# Side-chain swaps in a nanobody against a bacterial UPF0102 protein

Target, UPF0102 protein SAMN05421783_113124: MSGDAHRPSSGTTDQAVGPRGVGDAKERLAEDYLKRRHLQPIVRNHRCRFGEIDLVMRDGATLVFVEVRYRRSERFGTAAETVDRRKQQRLTAAASHYLQAHPTVLPCRFDVVAVSGEDRIEWIKNAFSVET

Starting nanobody (VHH): EVQLLESGGGEVQPGGSLRLSCAASGFTISNVNMSWYRQAPGKQREWVSVILGDGDTEYAESVKGRFTISRDNAKNTLYLQMSSLRAEDTAVYYCAKWTFLRVPGGFFHKVYWGQGTLVTVKP

The two are predicted to dock like this:
Amino acid sequence: MSGDAHRPSSGTTDQAVGPRGVGDAKERLAEDYLKRRHLQPIVRNHRCRFGEIDLVMRDGATLVFVEVRYRRSERFGTAAETVDRRKQQRLTAAASHYLQAHPTVLPCRFDVVAVSGEDRIEWIKNAFSVET
Amino acid sequence: EVQLLESGGGEVQPGGSLRLSCAASGFTISNVNMSWYRQAPGKQREWVSVILGDGDTEYAESVKGRFTISRDNAKNTLYLQMSSLRAEDTAVYYCAKWTFLRVPGGFFHKVYWGQGTLVTVKP
Repeated sequence: MSGDAHRPSSGTTDQAVGPRGVGDAKERLAEDYLKRRHLQPIVRNHRCRFGEIDLVMRDGATLVFVEVRYRRSERFGTAAETVDRRKQQRLTAAASHYLQAHPTVLPCRFDVVAVSGEDRIEWIKNAFSVET
Repeated sequence: EVQLLESGGGEVQPGGSLRLSCAASGFTISNVNMSWYRQAPGKQREWVSVILGDGDTEYAESVKGRFTISRDNAKNTLYLQMSSLRAEDTAVYYCAKWTFLRVPGGFFHKVYWGQGTLVTVKP
């Protein structure tokens, strides 16, 4: 056996999708929005202990880690879309975890997609810089 | 020059314990992200654990509850305490420093590697 373990199935698909809750719908909205702007989806919900990357997308030759934010209020603005320092640290750790499992020579960036109650979407490219 | 020098590997019986060390030079280990990886014969190198600059830690599922990552800032040394060792833990273990290189519009991810230390869990 080649280690392809046959539980194949990670395709134990019947469990993989169901228990997402409300956030899954907003993430699909954000993903569809970005796809219409020609980003290619790679993976959703990359998790580690310190956090989760909501979407990993490809924008041409750039790998994009996307944070999807939900707003009940319609008050969008730069302050409302800013990712605080603690969240930035968690996102960069999760991205490092992803990049160790999926090495790449591409440059990377972090984007924010803010979604409101009427499915209004704001896309902030390169929303924060990584700390070295 | 960044250098990472692993030590503490060796042979151990199943269920045993071992502590790996990674002496760092050319940079100060405090406040930087450090990690352990391992590579078993014929397999890809896999991530084992990370300690972030702020002290938060994460572990691969296969080692949770058995391995503990830590650092001693006074000695500029990273540790991996391994317990309840199993045959499948046999591998060369590598210390690694994660670095992000900022560029306009984004960043690149770079990892500096040590030379590795062999851990063998005997049947």

The site on the target combined a helical face (R90, A93, S96, L99, Q100), a largely nonpolar patch of strands (F65, C108, R109, F110), and loops around F50, P107 and V130. The nanobody's CDR2 covered target F50 and formed salt bridges with R49 and R90, while its CDR3 stretched from the helical face to the strands. Residues are numbered sequentially along each chain, without an antibody numbering scheme.

Every structure and binding outcome here was computed, and none was measured. Each round modified the incumbent, the best design up to that point.

## Round 1: F107I

The CDR3 swap F107I was predicted to be tolerated, with no gain, so the starting design remained the incumbent. Isoleucine kept the backbone hydrogen bond to target C108 and still touched F110 and V130, but no longer reached F65 or R109. The pose shifted, and new contacts, including a salt bridge from binder D54 to target R86, may have compensated.

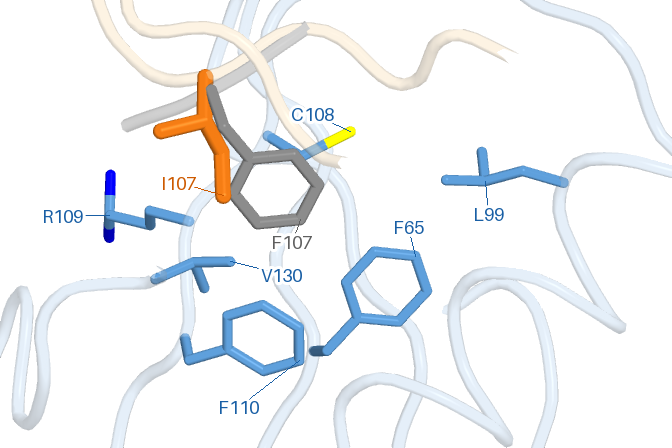
F107I beside target F65, C108, F110 and V130, with the old side chain gray, the new one orange and target residues blue. Throughout, dashed lines are the polar contacts of just the one model drawn; the text goes by what most predictions agree on, which may be fewer bonds.

## Round 2: L52E and F108V

Together, L52E and F108V left the ranking about level and were not kept. Binder residue 52 retained target F50 but lost A93, and residue 108 retained target P107 but lost L106. Those lost contacts appeared to matter little.

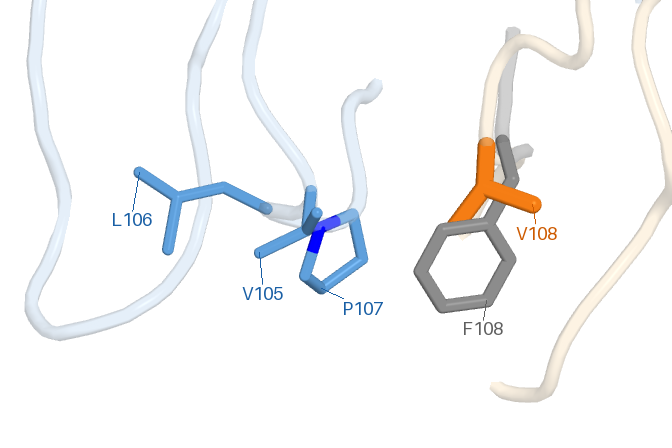
F108V with target V105, L106 and P107.

## Round 3: F100R and G105K

The pair F100R and G105K was predicted to be severely damaging. Binder F100 had rested against target S96 and V130, while G105 had grazed target C108, R109 and N126. The variant could not be placed reliably. Losing an aromatic ring or adding positive charge near target R109 could each have been responsible.

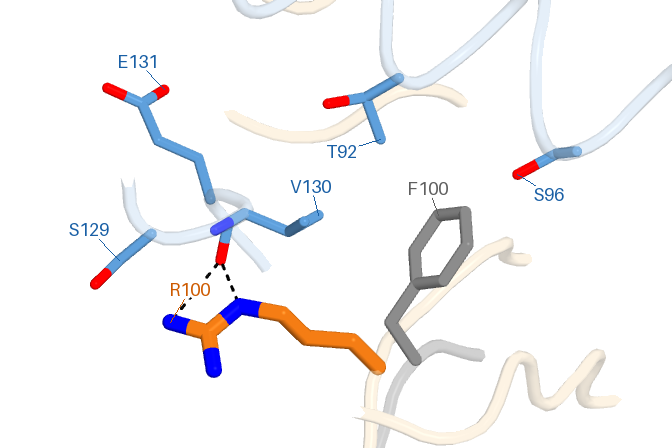
F100R with target T92, S96 and V130.

## Round 4: V111Y

V111Y ranked lower than the incumbent. Binder V111 had made no consistent contact with the target, and the tyrosine variant had no dependable pose, so the contacts did not explain the decline.

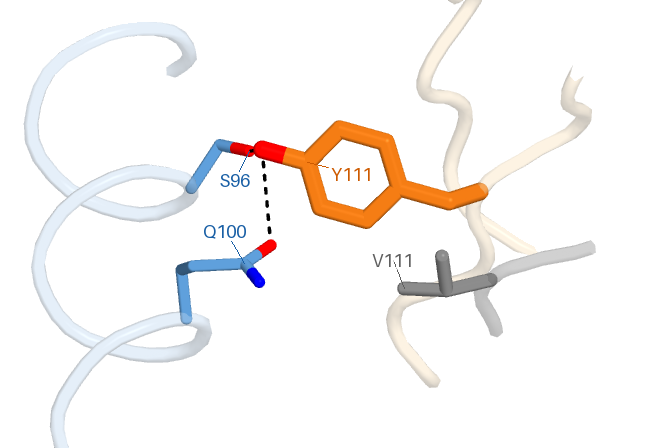
V111Y near target S96 and Q100.

## Round 5: L52F

With L52F, predicted affinity was essentially unchanged, and leucine stayed. The ring met target F50 and A93 as leucine had, while binder E58 lost its hydrogen bond to the backbone of target R49. The extra bulk found no new partner.

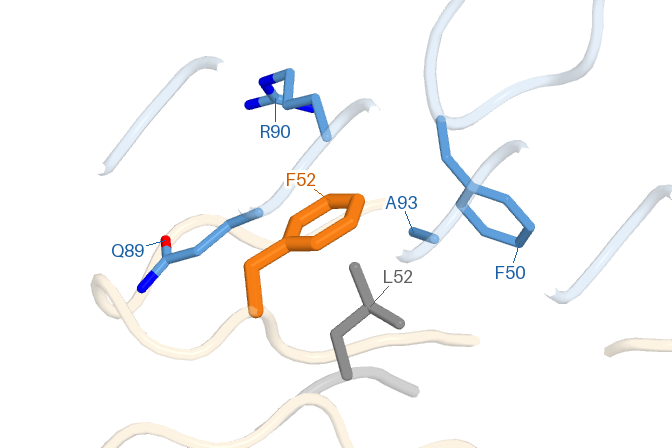
L52F among target F50, Q89, R90 and A93.

## Round 6: L52I

L52I was computed to be neutral and was set aside. Isoleucine held on to target F50 but lost A93. Alongside the glutamate and phenylalanine variants, this suggested that binder position 52 was permissive.

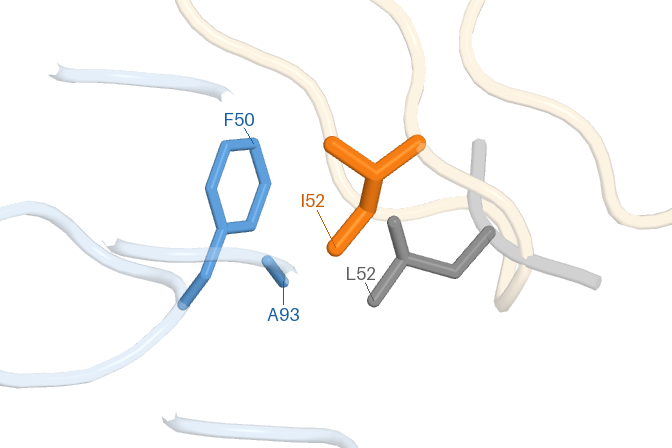
L52I with target F50 and A93.

## Round 7: D56I and F100R

Combining D56I with F100R made the nanobody less likely to bind, by the model. Binder D56 had touched target F50 and formed a salt bridge with R90, which isoleucine cannot do. Arginine again replaced the ring next to target S96 and V130. No trustworthy pose emerged, and neither swap could be blamed alone.

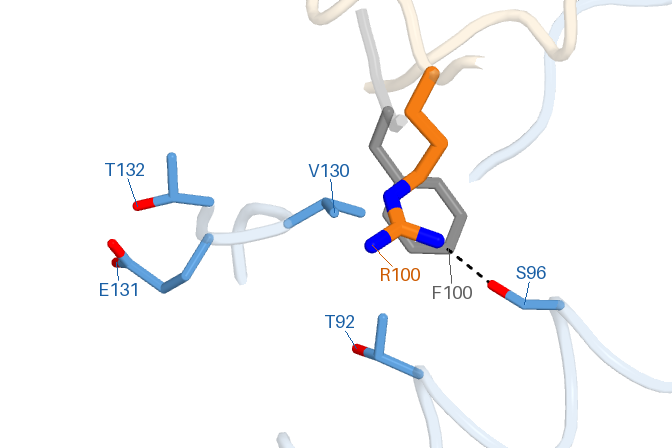
F100R near target S96, V130 and T132.

## Round 8: G106P

G106P ranked far lower. Binder G106 had only skimmed target C108, R109 and N126, but it directly preceded binder F107, whose backbone bonded to target C108. Proline restricts the backbone and may have prevented the loop shape needed for that pairing, although the modelled complex was too uncertain to show this.

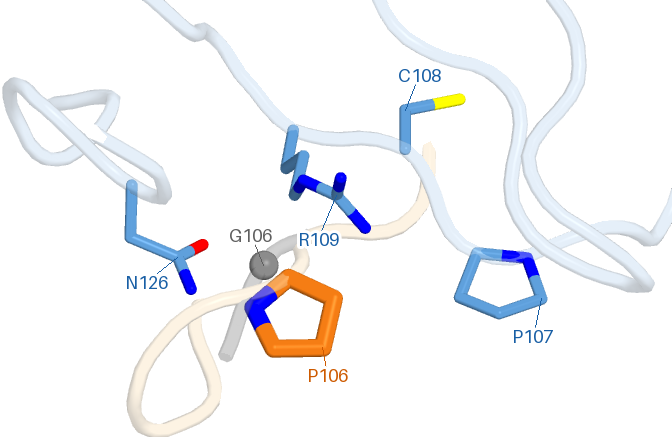
G106P with target P107, C108, R109 and N126.

## Round 9: R102K

The CDR3 swap R102K was predicted to be tolerated but did not displace the incumbent. Lysine preserved the charge and the contact with target T132, while giving up V130 at little apparent cost.

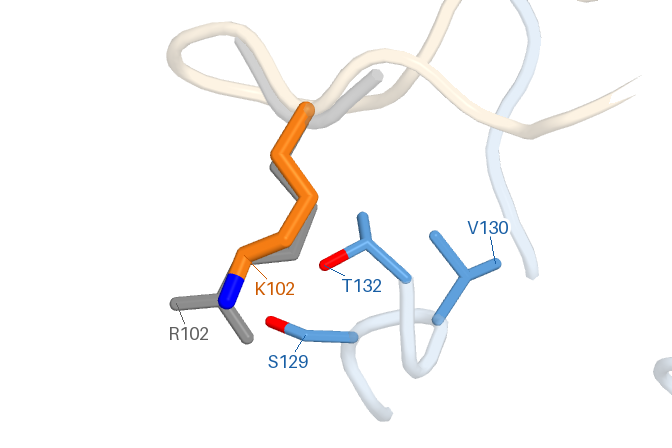
R102K beside target S129, V130 and T132.

## Round 10: N33F and W98P

N33F with W98P was predicted to be strongly advantageous, and this design became the incumbent. In CDR1, N33 had lacked a stable target contact, whereas F33 lay against target T92, A93 and S96. In CDR3, proline gave up tryptophan's packing against target S96 and Q100, barely reaching S96. Binder W47 also gained target R49 and F50.

An aromatic ring can lie close to a helix where the side chains are small, which plausibly helped, but this round did not separate the two swaps.

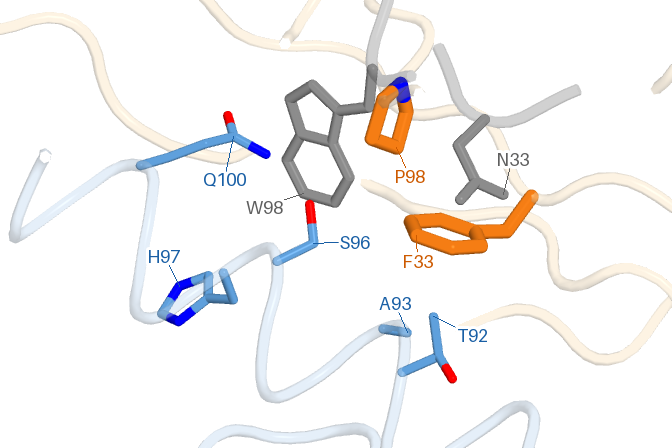
W98P and N33F with target T92, A93, S96 and Q100.

## Round 11: R102K

On the new incumbent, R102K again made little difference to the ranking, and arginine was retained. It had leaned on target V130, whereas lysine only brushed S129 and V130. Close packing here seemed dispensable.

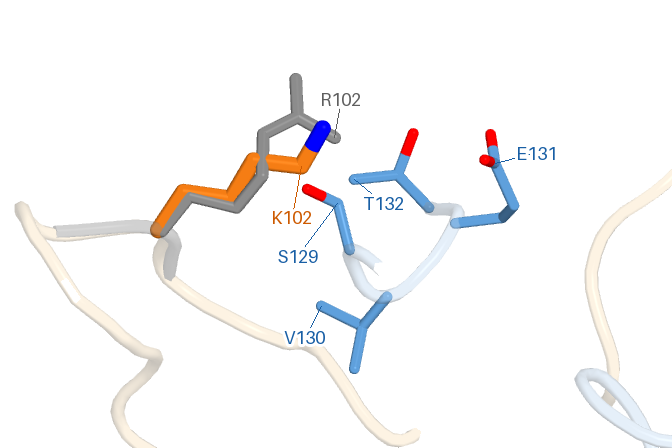
R102K with target S129, V130, E131 and T132.

## Round 12: F108L

Predicted affinity was higher with F108L, which was carried forward. Leucine kept target P107 and released L106. Elsewhere, binder D54, T99 and F100 gained target Q89, T132 and A95, respectively, while some other packing was lost. The smaller side chain may have let the nanobody settle differently. Size alone was an uncertain explanation, since valine had brought no gain when paired with L52E.

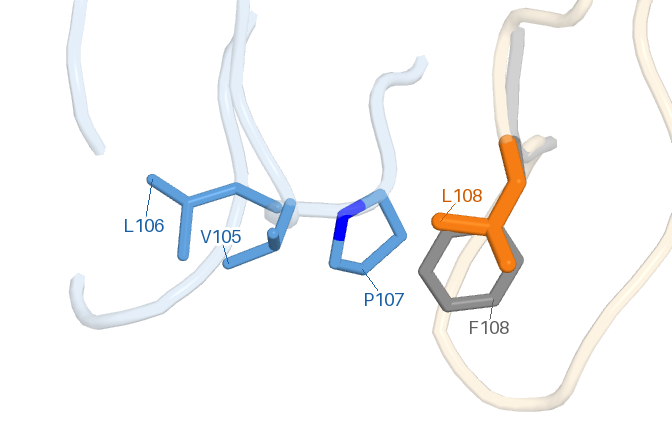
F108L beside target V105, L106 and P107.

## Round 13: P98W

The reversion P98W was computed to be favorable and gave the next incumbent. Where proline had hardly met the target, tryptophan spanned F50, A93 and S96, a different placement from its original one against S96 and Q100. Binder F33 exchanged target S96 for Q89, which also gained packing from binder L52 and a hydrogen bond from the G53 backbone.

This suggested that the gain in round 10 had come from F33, and that the two rings could cover neighboring parts of the helix.

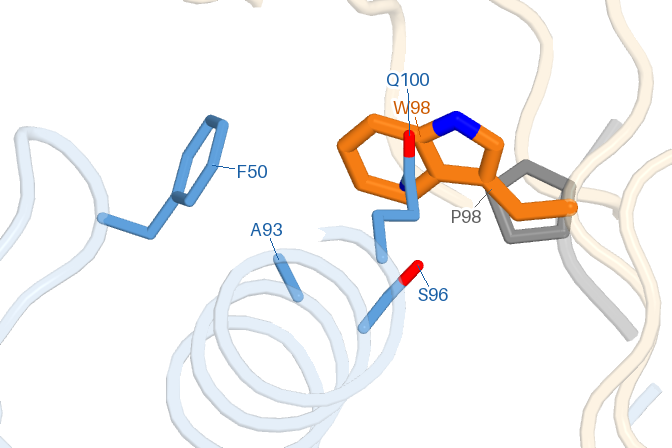
P98W with target F50, A93, S96 and Q100.

## Round 14: F33N and W98E

The design carrying F33N and W98E was far less likely to bind, by the model. Binder N33 hydrogen-bonded to the backbone of target Q89, and E98 to target S96 and Q100. Binder D54 also gained salt bridges to target R86 and R90. These polar bonds, which compete with water, apparently could not replace the aromatic packing over target F50, T92 and A93.

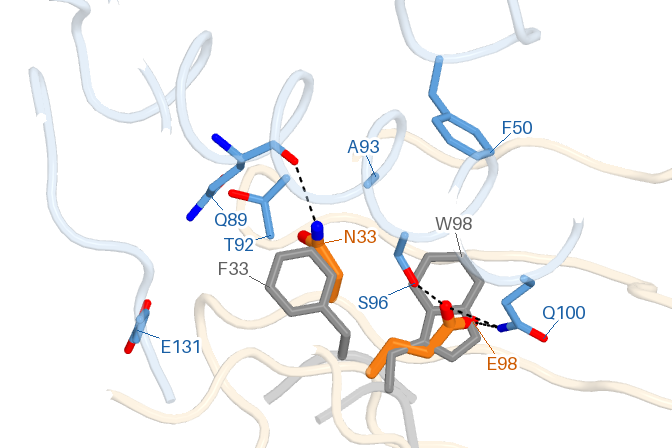
W98E and F33N among target F50, Q89, A93, S96 and Q100.

## Round 15: L108H

L108H ranked about even with the incumbent, so leucine remained. Histidine contacted target P107 just as leucine had, and binder R102 gained a hydrogen bond to the backbone of target V130. The position seemed to accept some polarity.

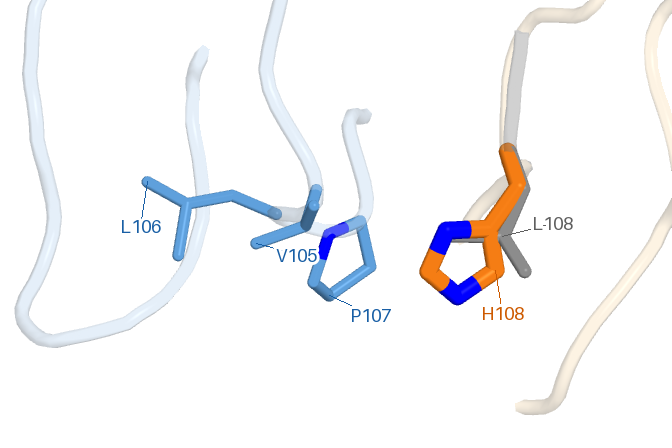
L108H near target V105, L106 and P107.

## Round 16: F33N and F107H

Predicted affinity was lower for F33N combined with F107H. Binder N33 made only glancing contact with target Q89, T92 and A93. Binder H107 kept the backbone pairing with target C108 and added hydrogen bonds to the C108 and V130 backbones, but lost F65, R109 and F110. Reduced nonpolar packing was a likely cause, though each swap's share was unknown.

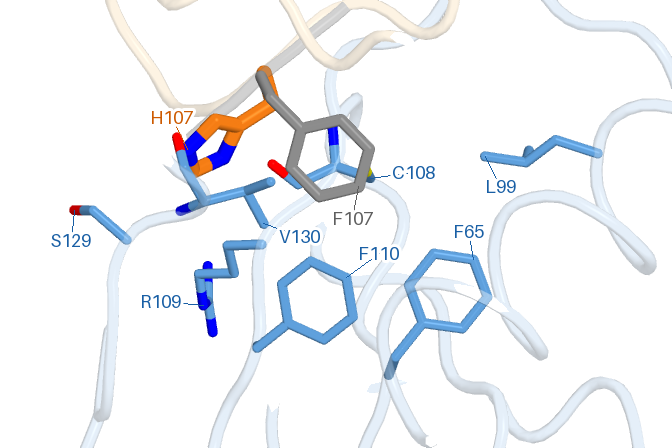
F107H with target F65, C108, F110 and V130.

## Round 17: N31Q and W98F

N31Q together with W98F was computed to be highly unfavorable. Binder residue 31 lost only a faint contact with target T132. Binder F98 sat against target Q100 instead of F50, A93 and S96, and binder L52 and G53 lost their hold on target Q89. The smaller ring may have failed to support the incumbent's arrangement, but a contribution from N31Q could not be excluded.

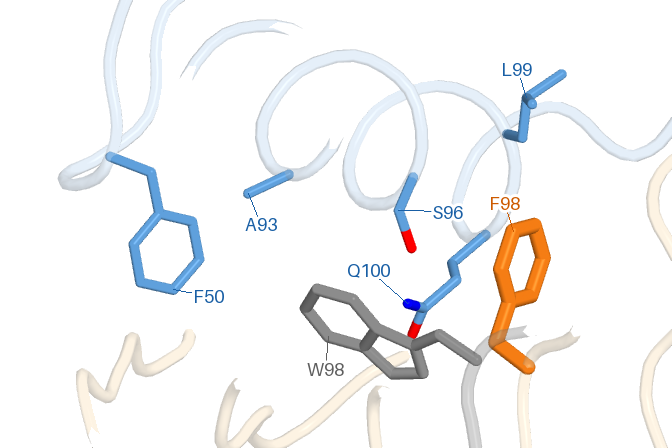
W98F with target F50, A93, S96 and Q100.

## The final design

The best design was the incumbent from round 13, which ranked far higher than the start and had a confidently predicted interface. It carried N33F and F108L, with W98 restored.

Final sequence: EVQLLESGGGEVQPGGSLRLSCAASGFTISNVFMSWYRQAPGKQREWVSVILGDGDTEYAESVKGRFTISRDNAKNTLYLQMSSLRAEDTAVYYCAKWTFLRVPGGFLHKVYWGQGTLVTVKP

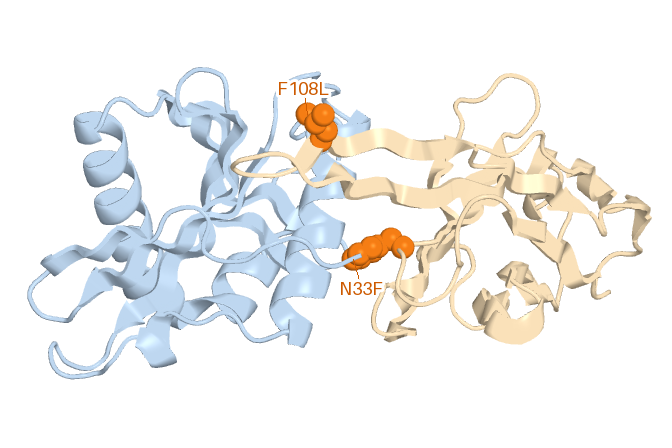
The final complex, with the target pale blue, the binder pale orange and side chains that differ from the start as orange spheres.

## What this target wants from a binder

The predictions favored aromatic cover for the target's helical face: binder F33 over Q89, T92 and A93, and binder W98 reaching from target A93 and S96 to F50. At the strands, binder F107 paired its backbone with target C108 and laid its ring against F65, F110 and V130. Isoleucine was tolerated there, suggesting that a nonpolar side chain may suffice. Leucine was preferred to phenylalanine at binder position 108, against target P107, and histidine did about as well as leucine.

The favored design also kept glycine at binder position 106, F100 against target V130, and acidic D56, E58 and E61 facing target R90 and R49. Binder positions 52 and 102 accepted the swaps tried.

The predictions argued against proline at binder position 106, tyrosine at 111, and trading the rings at 33 and 98 for polar side chains, even when hydrogen bonds were gained. F100R, G105K, D56I, F107H, N31Q and W98F also warranted caution, although each was tested only as part of an unfavorable pair.